# Fitting an antibody around a fungal proline loop

A proline juts into this binding site, the second of two in a row on a loop that runs on into a glycine. It belongs to a Reelin domain-containing protein from Glomeromycetes, of which this sequence may be just one domain.

Target: MKLSVFSFLFHAIFFSSYAYGFYLRDTKIDLYRRDTTIDPNQCTATARESHRSVTVILINEIDYNITYSTHILNWGVWASVACDPSQTIYPSLPINQSETFSAVSNGFLTGTEGKVTFSIDDKKTPPNTFSIYWDNPFSGSNEYSVEMSNTNLYDYQIPPGAGVGDNAVYQVTISKSA

Starting antibody Fv: VH: QVQLQESGAELVRPGASVKLSCKASGYTSTKPISNWVKQRPGQGLEWIGNIRPDNGYTNYNQKFKDKATLTVDKSSNTAYIQLSSPTSEDSAVYYCTRWDGTKAYWGQGTTLTVSA VL: DIQLTQSPALMSASPGEKVTMTCSASSSVLVAYWYQQKPRSSPKPWIYLTDILASGVPARFSGSGSGTSYSLTISSMEAEDAATYYCQQTFSTPYTFGGGTKLELK

Predicted complex (target, then binder):
Amino acid sequence: MKLSVFSFLFHAIFFSSYAYGFYLRDTKIDLYRRDTTIDPNQCTATARESHRSVTVILINEIDYNITYSTHILNWGVWASVACDPSQTIYPSLPINQSETFSAVSNGFLTGTEGKVTFSIDDKKTPPNTFSIYWDNPFSGSNEYSVEMSNTNLYDYQIPPGAGVGDNAVYQVTISKSA
Amino acid sequence: QVQLQESGAELVRPGASVKLSCKASGYTSTKPISNWVKQRPGQGLEWIGNIRPDNGYTNYNQKFKDKATLTVDKSSNTAYIQLSSPTSEDSAVYYCTRWDGTKAYWGQGTTLTVSA
Amino acid sequence: DIQLTQSPALMSASPGEKVTMTCSASSSVLVAYWYQQKPRSSPKPWIYLTDILASGVPARFSGSGSGTSYSLTISSMEAEDAATYYCQQTFSTPYTFGGGTKLELK
Repeated sequence: MKLSVFSFLFHAIFFSSYAYGFYLRDTKIDLYRRDTTIDPNQCTATARESHRSVTVILINEIDYNITYSTHILNWGVWASVACDPSQTIYPSLPINQSETFSAVSNGFLTGTEGKVTFSIDDKKTPPNTFSIYWDNPFSGSNEYSVEMSNTNLYDYQIPPGAGVGDNAVYQVTISKSA
Repeated sequence: QVQLQESGAELVRPGASVKLSCKASGYTSTKPISNWVKQRPGQGLEWIGNIRPDNGYTNYNQKFKDKATLTVDKSSNTAYIQLSSPTSEDSAVYYCTRWDGTKAYWGQGTTLTVSA
Repeated sequence: DIQLTQSPALMSASPGEKVTMTCSASSSVLVAYWYQQKPRSSPKPWIYLTDILASGVPARFSGSGSGTSYSLTISSMEAEDAATYYCQQTFSTPYTFGGGTKLELK
């Protein structure tokens, strides 16, 4: 039995703005690309309303698309659906474009800690990946790291001011190595 | 803590290639980025490009791509900018500025004068 | 290339006055950087990432903005604040600067 088309359609409406849902016959539910233009400034503004937040501005300066792969949120939640990297980096982050995602604290005496993993559509099997880790704790210093699966091919750049304060911002540019 | 020492003022003839230097000391950052910035007298700041000392990777402002060549010497922690075929338009103060992820550091600037 | 337009190009303020200058980008840059430059000196980092004061910058300075519009504010002008202020974007290469706002003591 095929899984129910209604189940897939209902699922897609509540979980995603991905462009790969199905239109039900005679149903005018647009499951694709409801808003392919997510306002990064609104994501940042929403995150700053929280006591603790981390905003990542991801900039693609390599020759390949970057695709969201997975994430872990140990502490906190995405600031909104417009700040969820699985939504904002969809279907991919093209060459010379950027997208923003933000996590916020969601409780008394808490911070946010997480990691997002992306793949680079570089025609390798498996594709090369990178991950961005952050910890903006209620108490203590902020931490972050960027890990690349292949530092011979890819690198990253972060301009000054990264990780400062309760509402920390990380402008992360992904680039080719020399 | 970090100090950037730029090379001294230069007076060159038109067409005579010139190479300016920027030596970093007191530096312990894992991922530095060295930028070069031009300022003509009475004018604003122009970003020329940057270079990563770790691997020599460069980004250029297209305006300067045929004028400037950025290099590094890892062993001396020194960044260089070479200006080809200088003209009077290249007379300016050249700053190096270095990013370490948390702060930006600036050298004192090198004045280049291209004489007739 | 992303152009940054600073306004006004020249302004004056008396001690104690509130000062606001702006930096407008030709497209969204998400954050802006600010530098203070006095005559015969290199630029000094002043504000990182729109609103983070660089080390040693007096608390009377603040930054704000989003998208294409950014501001530097001095809550109460001091004589030492007379300088030229530049904004910069680091969103896409070339990492352009604004044309500067020269702030003079009235």

All structures and effects here came from prediction, not measurement, and may not reflect real binding. Residues marked HC (heavy chain) or LC (light chain) belong to the binder, and all others to the target. Numbering runs sequentially along each chain rather than following an antibody scheme.

## The light chain beside Pro159 and Pro160

The first candidate put serine in place of LC Thr90, a CDR-L3 residue that rested against Pro159 and hydrogen-bonded to Gln171 through both backbone and side chain. According to the structural model, the swap sharply decreased binding, and no reliable pose emerged. Serine keeps the hydroxyl but lacks the methyl group, so nonpolar bulk against the proline probably mattered.

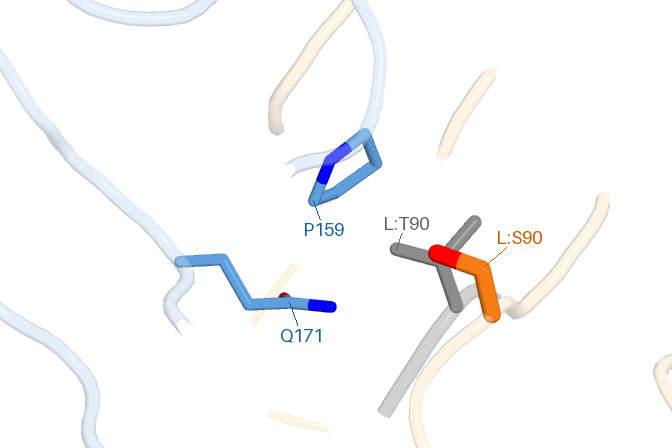
Serine in place of LC Thr90 near Pro159 and Gln171, with the old side chain gray, the new one orange and target residues blue. Here and below, any dashes link polar atoms that lie close in one sampled model; a bond that most other predictions lack is treated as absent in the text.

Next came arginine in place of LC Tyr95, which only grazed Glu61 and Gln157 from the same loop. Predicted binding dropped steeply, and the antibody could not be placed with confidence. Such faint contacts do not explain the loss, though the tyrosine may have supported the binding surface itself.

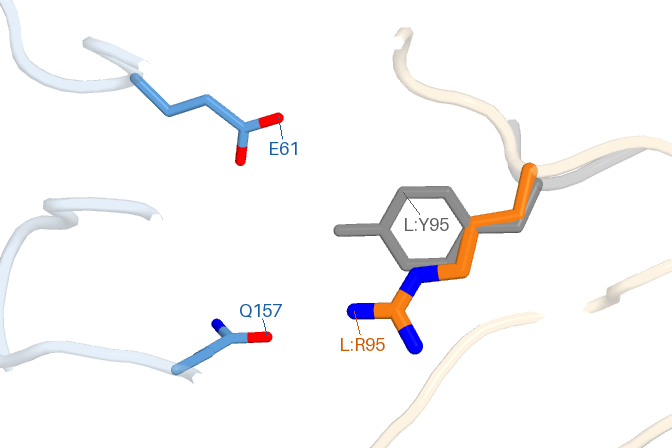
Arginine in place of LC Tyr95, laid onto the earlier pose beside Glu61 and Gln157.

Threonine in place of LC Tyr48 changed a framework residue that lay against Pro160 and Gly161. Modelled affinity fell a long way, leaving no trustworthy pose. Aromatic rings pack well on proline and glycine, and threonine was probably too short to cover them.

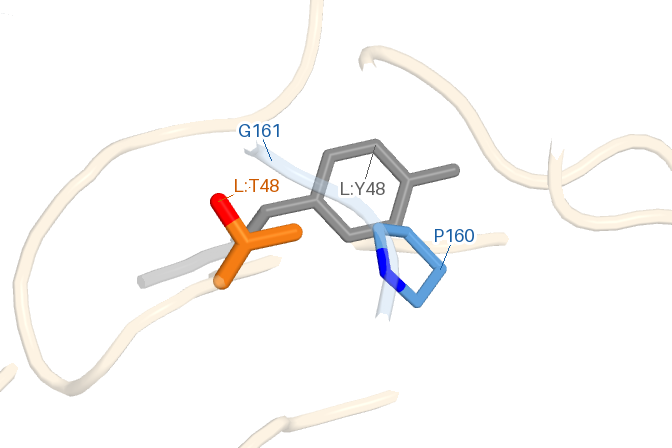
Threonine in place of LC Tyr48, with Pro160 and Gly161.

## From Asp155 to the proline pair

In CDR-H2, HC Arg52 leaned on Asp155, formed a salt bridge with it and hydrogen-bonded to the backbone of Tyr156. With histidine in its place, the predicted grip was looser than before. Histidine merely brushed Asp155 and Ser175, and HC Lys31 lost its packing on Tyr156. A shorter, mostly neutral side chain was likely a poor partner for the aspartate.

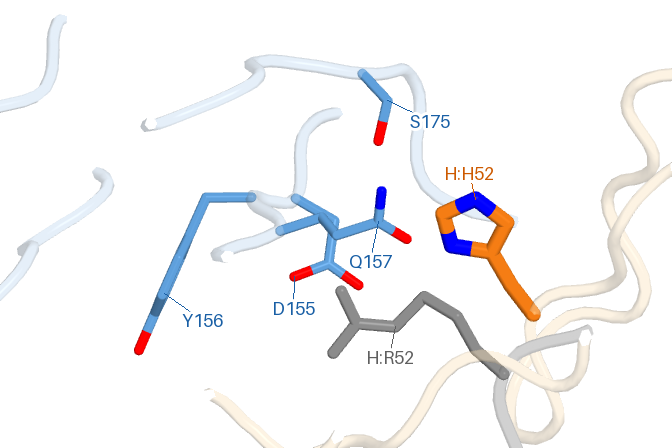
Histidine in place of HC Arg52, among Asp155, Tyr156, Gln157 and Ser175.

Tyrosine in place of LC Thr90 revisited the contact with Pro159 and Gln171. It left the computed hold about as it was in the current lead, still the starting design, and was not kept. The ring reached both prolines, and only the backbone bond to Gln171 remained. Meanwhile LC Tyr33 lost contact with Pro160, and HC Gly101 lost its backbone bond to Ala162, so gains and losses may have cancelled.

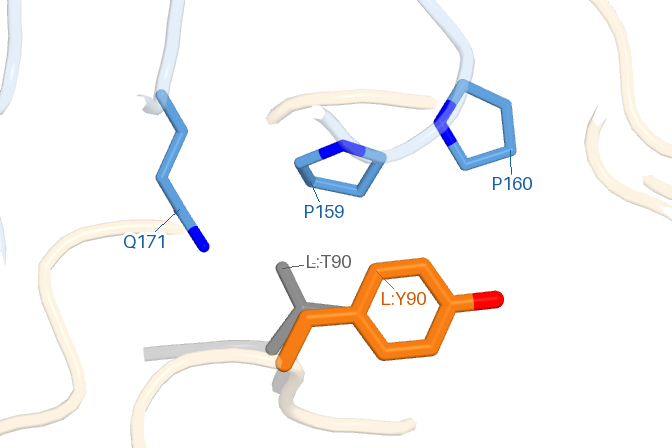
Tyrosine in place of LC Thr90, with Pro159, Pro160 and Gln171.

Another candidate had proline in place of HC Ile33, the CDR-H1 residue that packed against Gln157. Honestly, it looked like a big step backward in the prediction, with no convincing pose. Proline restricts the backbone and lacks an amide hydrogen, so it may have distorted the loop as well as removing the packing.

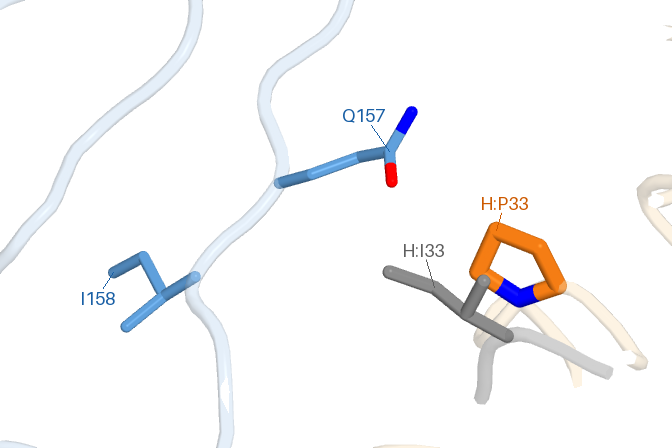
Proline in place of HC Ile33, next to Gln157 and Ile158.

Tyrosine in place of HC Trp99 altered the CDR-H3 ring that covered Pro159 and Pro160. According to the model, this greatly decreased binding, and the pose became uncertain. Being aromatic was apparently not enough, and the prolines may have needed tryptophan's broader face.

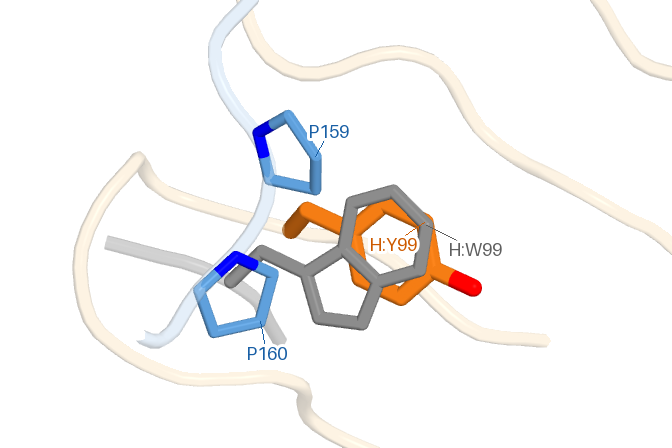
Tyrosine in place of HC Trp99, against Pro159 and Pro160.

Isoleucine was then tried in place of HC Asn55, a CDR-H2 residue hydrogen-bonded to Asp155. Binding held steady, per the model, and the asparagine stayed. Isoleucine made no lasting target contact, which suggested that the bond had been worth little, perhaps because HC Lys31 and HC Arg52 already engaged the aspartate.

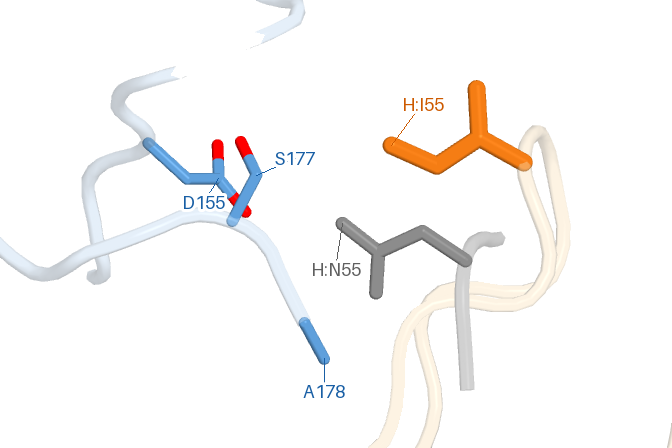
Isoleucine in place of HC Asn55, near Asp155, Ser177 and Ala178.

Lysine in place of HC Arg52 returned to the residue that bridged to Asp155 and bonded to the Tyr156 backbone. Predicted affinity rose, and this candidate became the current lead. Lysine kept those contacts and also packed against Gln157. Its slimmer tip may have fitted more easily while supplying the charge that histidine mostly lacked.

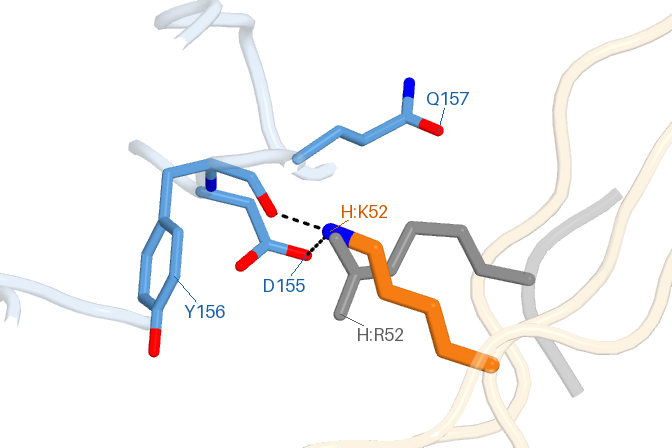
Lysine in place of HC Arg52, with Asp155, Tyr156 and Gln157.

## Around the rim of the site

Valine in place of LC Ile52 trimmed a CDR-L2 side chain that touched Val164. The modelled grip was no tighter or looser than before, and the swap was set aside. Valine still reached Val164, so the extra carbon seemed dispensable.

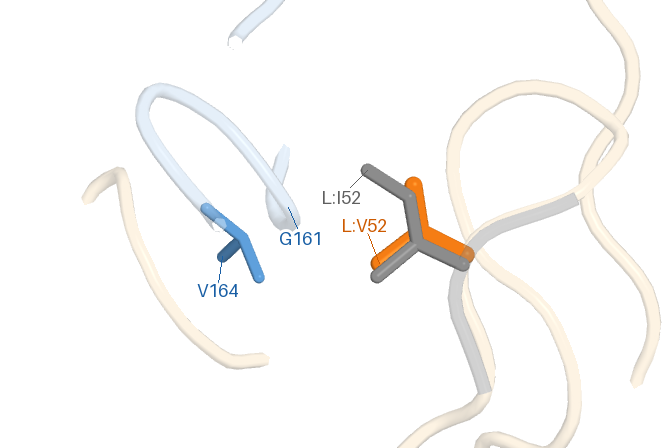
Valine in place of LC Ile52, beside Gly161 and Val164.

Aspartate in place of HC Lys103 reversed a charge in CDR-H3, at a position that just skimmed Pro160 and Gly161. It left the predicted hold as it was, and the current lead stood. Aspartate was equally aloof, and neither charge had an evident partner on the target.

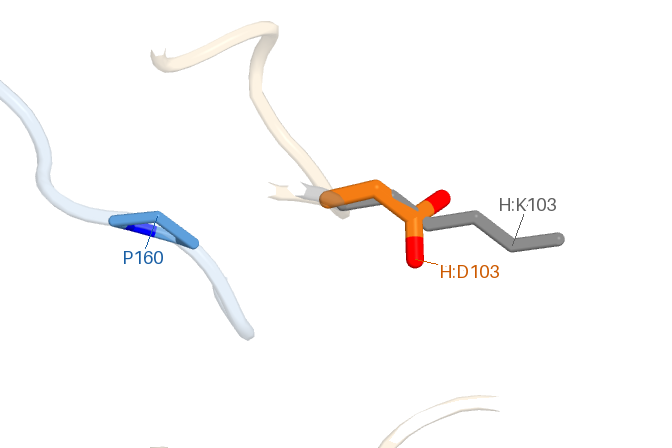
Aspartate in place of HC Lys103, near Pro160.

Arginine in place of LC Tyr95 came up again, now in a design where the tyrosine hydrogen-bonded to Gln157. Frankly, the prediction made it look like a major step backward. Arginine hardly met Glu61 or Gln157, and the pose shifted. HC Asn55, HC Tyr57 and LC Gly67 found new contacts with Ser177, Lys176 and Asn41, respectively, but packing on Tyr156, Asn41 and Pro159 was lost. Together, the two attempts suggested that the tyrosine helped seat the antibody.

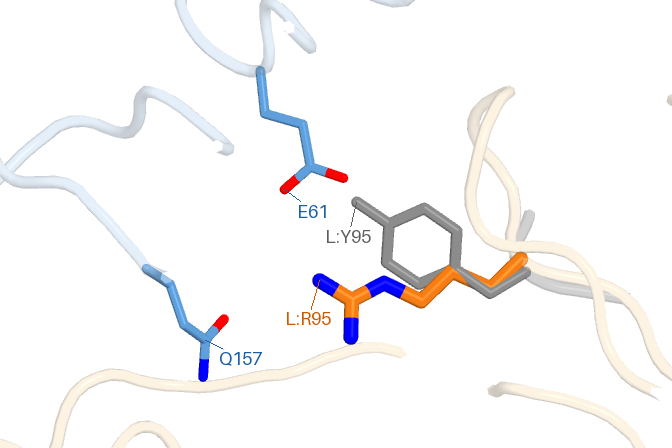
Arginine in place of LC Tyr95 near Glu61 and Gln157, with the earlier binder laid onto the variant's pose.

Lysine in place of HC Tyr57 removed a CDR-H2 ring that rested on Ser177, near the end of the target chain. According to the model, the swap decreased binding. The lysine turned to Thr151, packing on it and bonding to its backbone. HC Lys52 gained packing on Tyr156, but HC Lys31 let go of Asp155 and Tyr156, and LC Leu30 left Pro40. The ring may have steadied contacts well beyond its own.

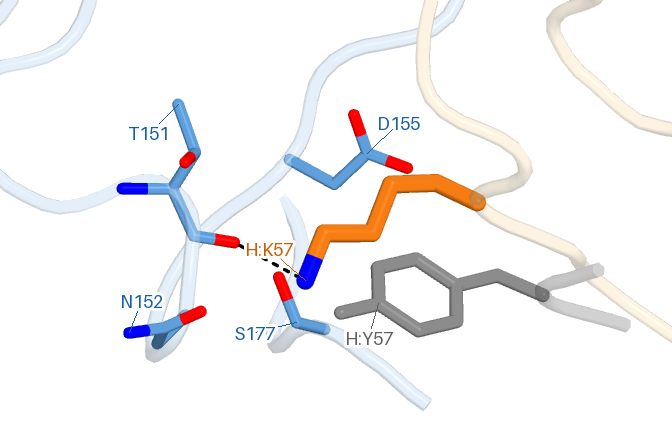
Lysine in place of HC Tyr57, with Thr151, Asn152, Asp155 and Ser177.

## Facing the target's strands

Histidine was tried in place of LC Leu30, which packed on Pro40 and Ile57 from CDR-L1. Binding rose, per the model, and the swap joined HC Lys52 in the current lead. Histidine gave up Pro40, kept Ile57 and added a hydrogen bond to Ser98. A ring that can both pack and bond probably suited this partly polar patch.

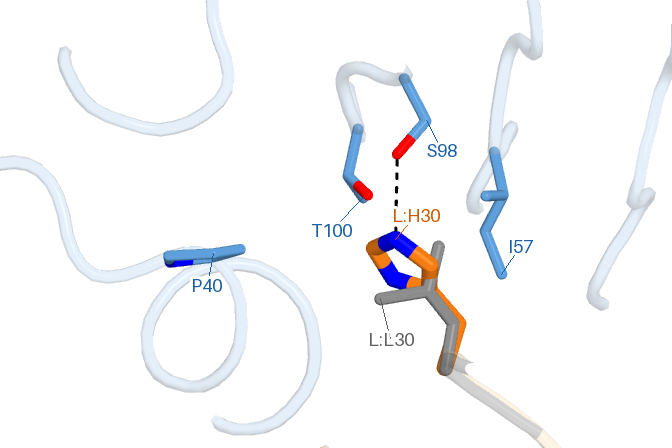
Histidine in place of LC Leu30, among Pro40, Ile57, Ser98 and Thr100.

Valine in place of LC Thr90 exchanged a hydroxyl for a methyl where threonine met Pro159 and Gln171. Computed affinity rose, making this candidate the current lead. Valine kept the proline packing and the backbone bond to Gln171, but not the side-chain bond. Elsewhere, HC Lys52 gained a hydrogen bond to Ser175, and HC Asn55 one to the Ser177 backbone. Alongside serine and tyrosine, this suggested that compact nonpolar bulk mattered more here than a hydroxyl.

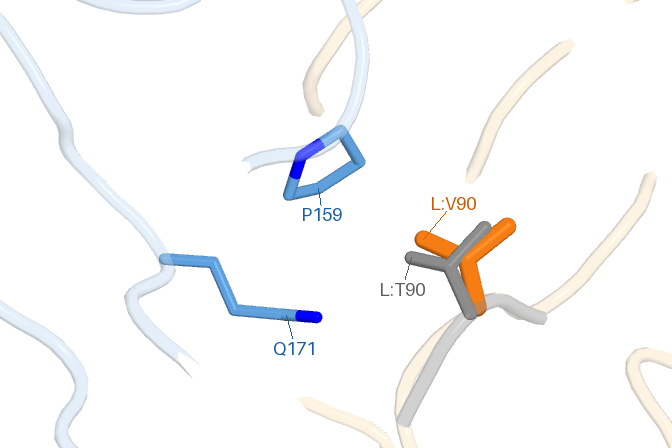
Valine in place of LC Thr90, with Pro159 and Gln171.

Tyrosine in place of HC Lys52 changed the side chain that now linked Asp155 and Ser175. The predicted grip was looser than before, and the lysine stayed. Tyrosine packed on Gln157 but made neither polar link. HC Asn55 shifted from Ser177 to Ala178, HC Tyr57 lost Ser177, and LC Tyr95 lost its bond to Gln157. As with histidine, a ring apparently could not stand in for a flexible positive charge.

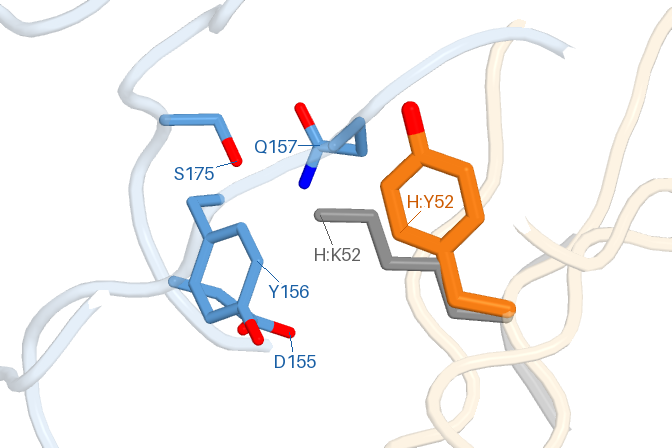
Tyrosine in place of HC Lys52, among Asp155, Tyr156, Gln157 and Ser175.

## What the target wants

The best design carried HC Lys52, LC His30 and LC Val90. It was predicted to bind far better than the starting antibody, with a confidently modelled interface.

Final design: VH: QVQLQESGAELVRPGASVKLSCKASGYTSTKPISNWVKQRPGQGLEWIGNIKPDNGYTNYNQKFKDKATLTVDKSSNTAYIQLSSPTSEDSAVYYCTRWDGTKAYWGQGTTLTVSA VL: DIQLTQSPALMSASPGEKVTMTCSASSSVHVAYWYQQKPRSSPKPWIYLTDILASGVPARFSGSGSGTSYSLTISSMEAEDAATYYCQQVFSTPYTFGGGTKLELK

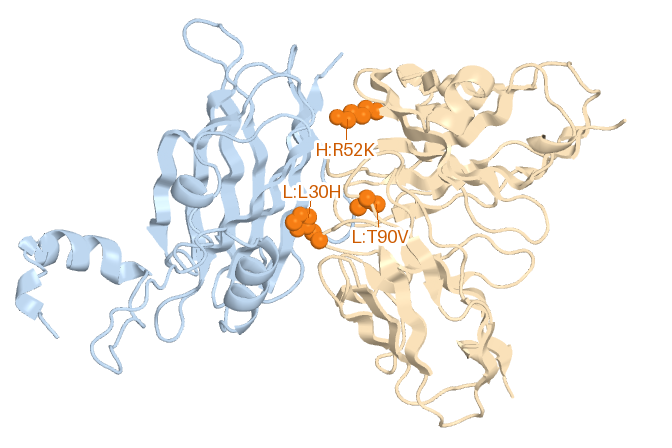
The whole final complex, with the target pale blue, the binder pale orange and the changed side chains as orange spheres.

The predictions favored broad aromatic cover over Pro159, Pro160 and Gly161, from HC Trp99 and LC Tyr48, with compact, nonpolar LC Val90 against Pro159. At Asp155 they favored a flexible positive side chain at HC 52, lysine over arginine. At Ile57 and Ser98 they preferred LC His30, which could both pack and hydrogen-bond. LC Tyr33 on the prolines, the CDR-H3 backbone bonds to Gly161 and Ala162, and the salt bridge from LC Asp51 to Arg48 were also present, but were never tested directly.

HC 55, HC 103 and LC 52 each tolerated the one swap tried. The predictions argued against smaller side chains around the prolines, histidine or tyrosine at HC 52, proline at HC 33, and trading HC Tyr57 or LC Tyr95 for a long, positively charged residue.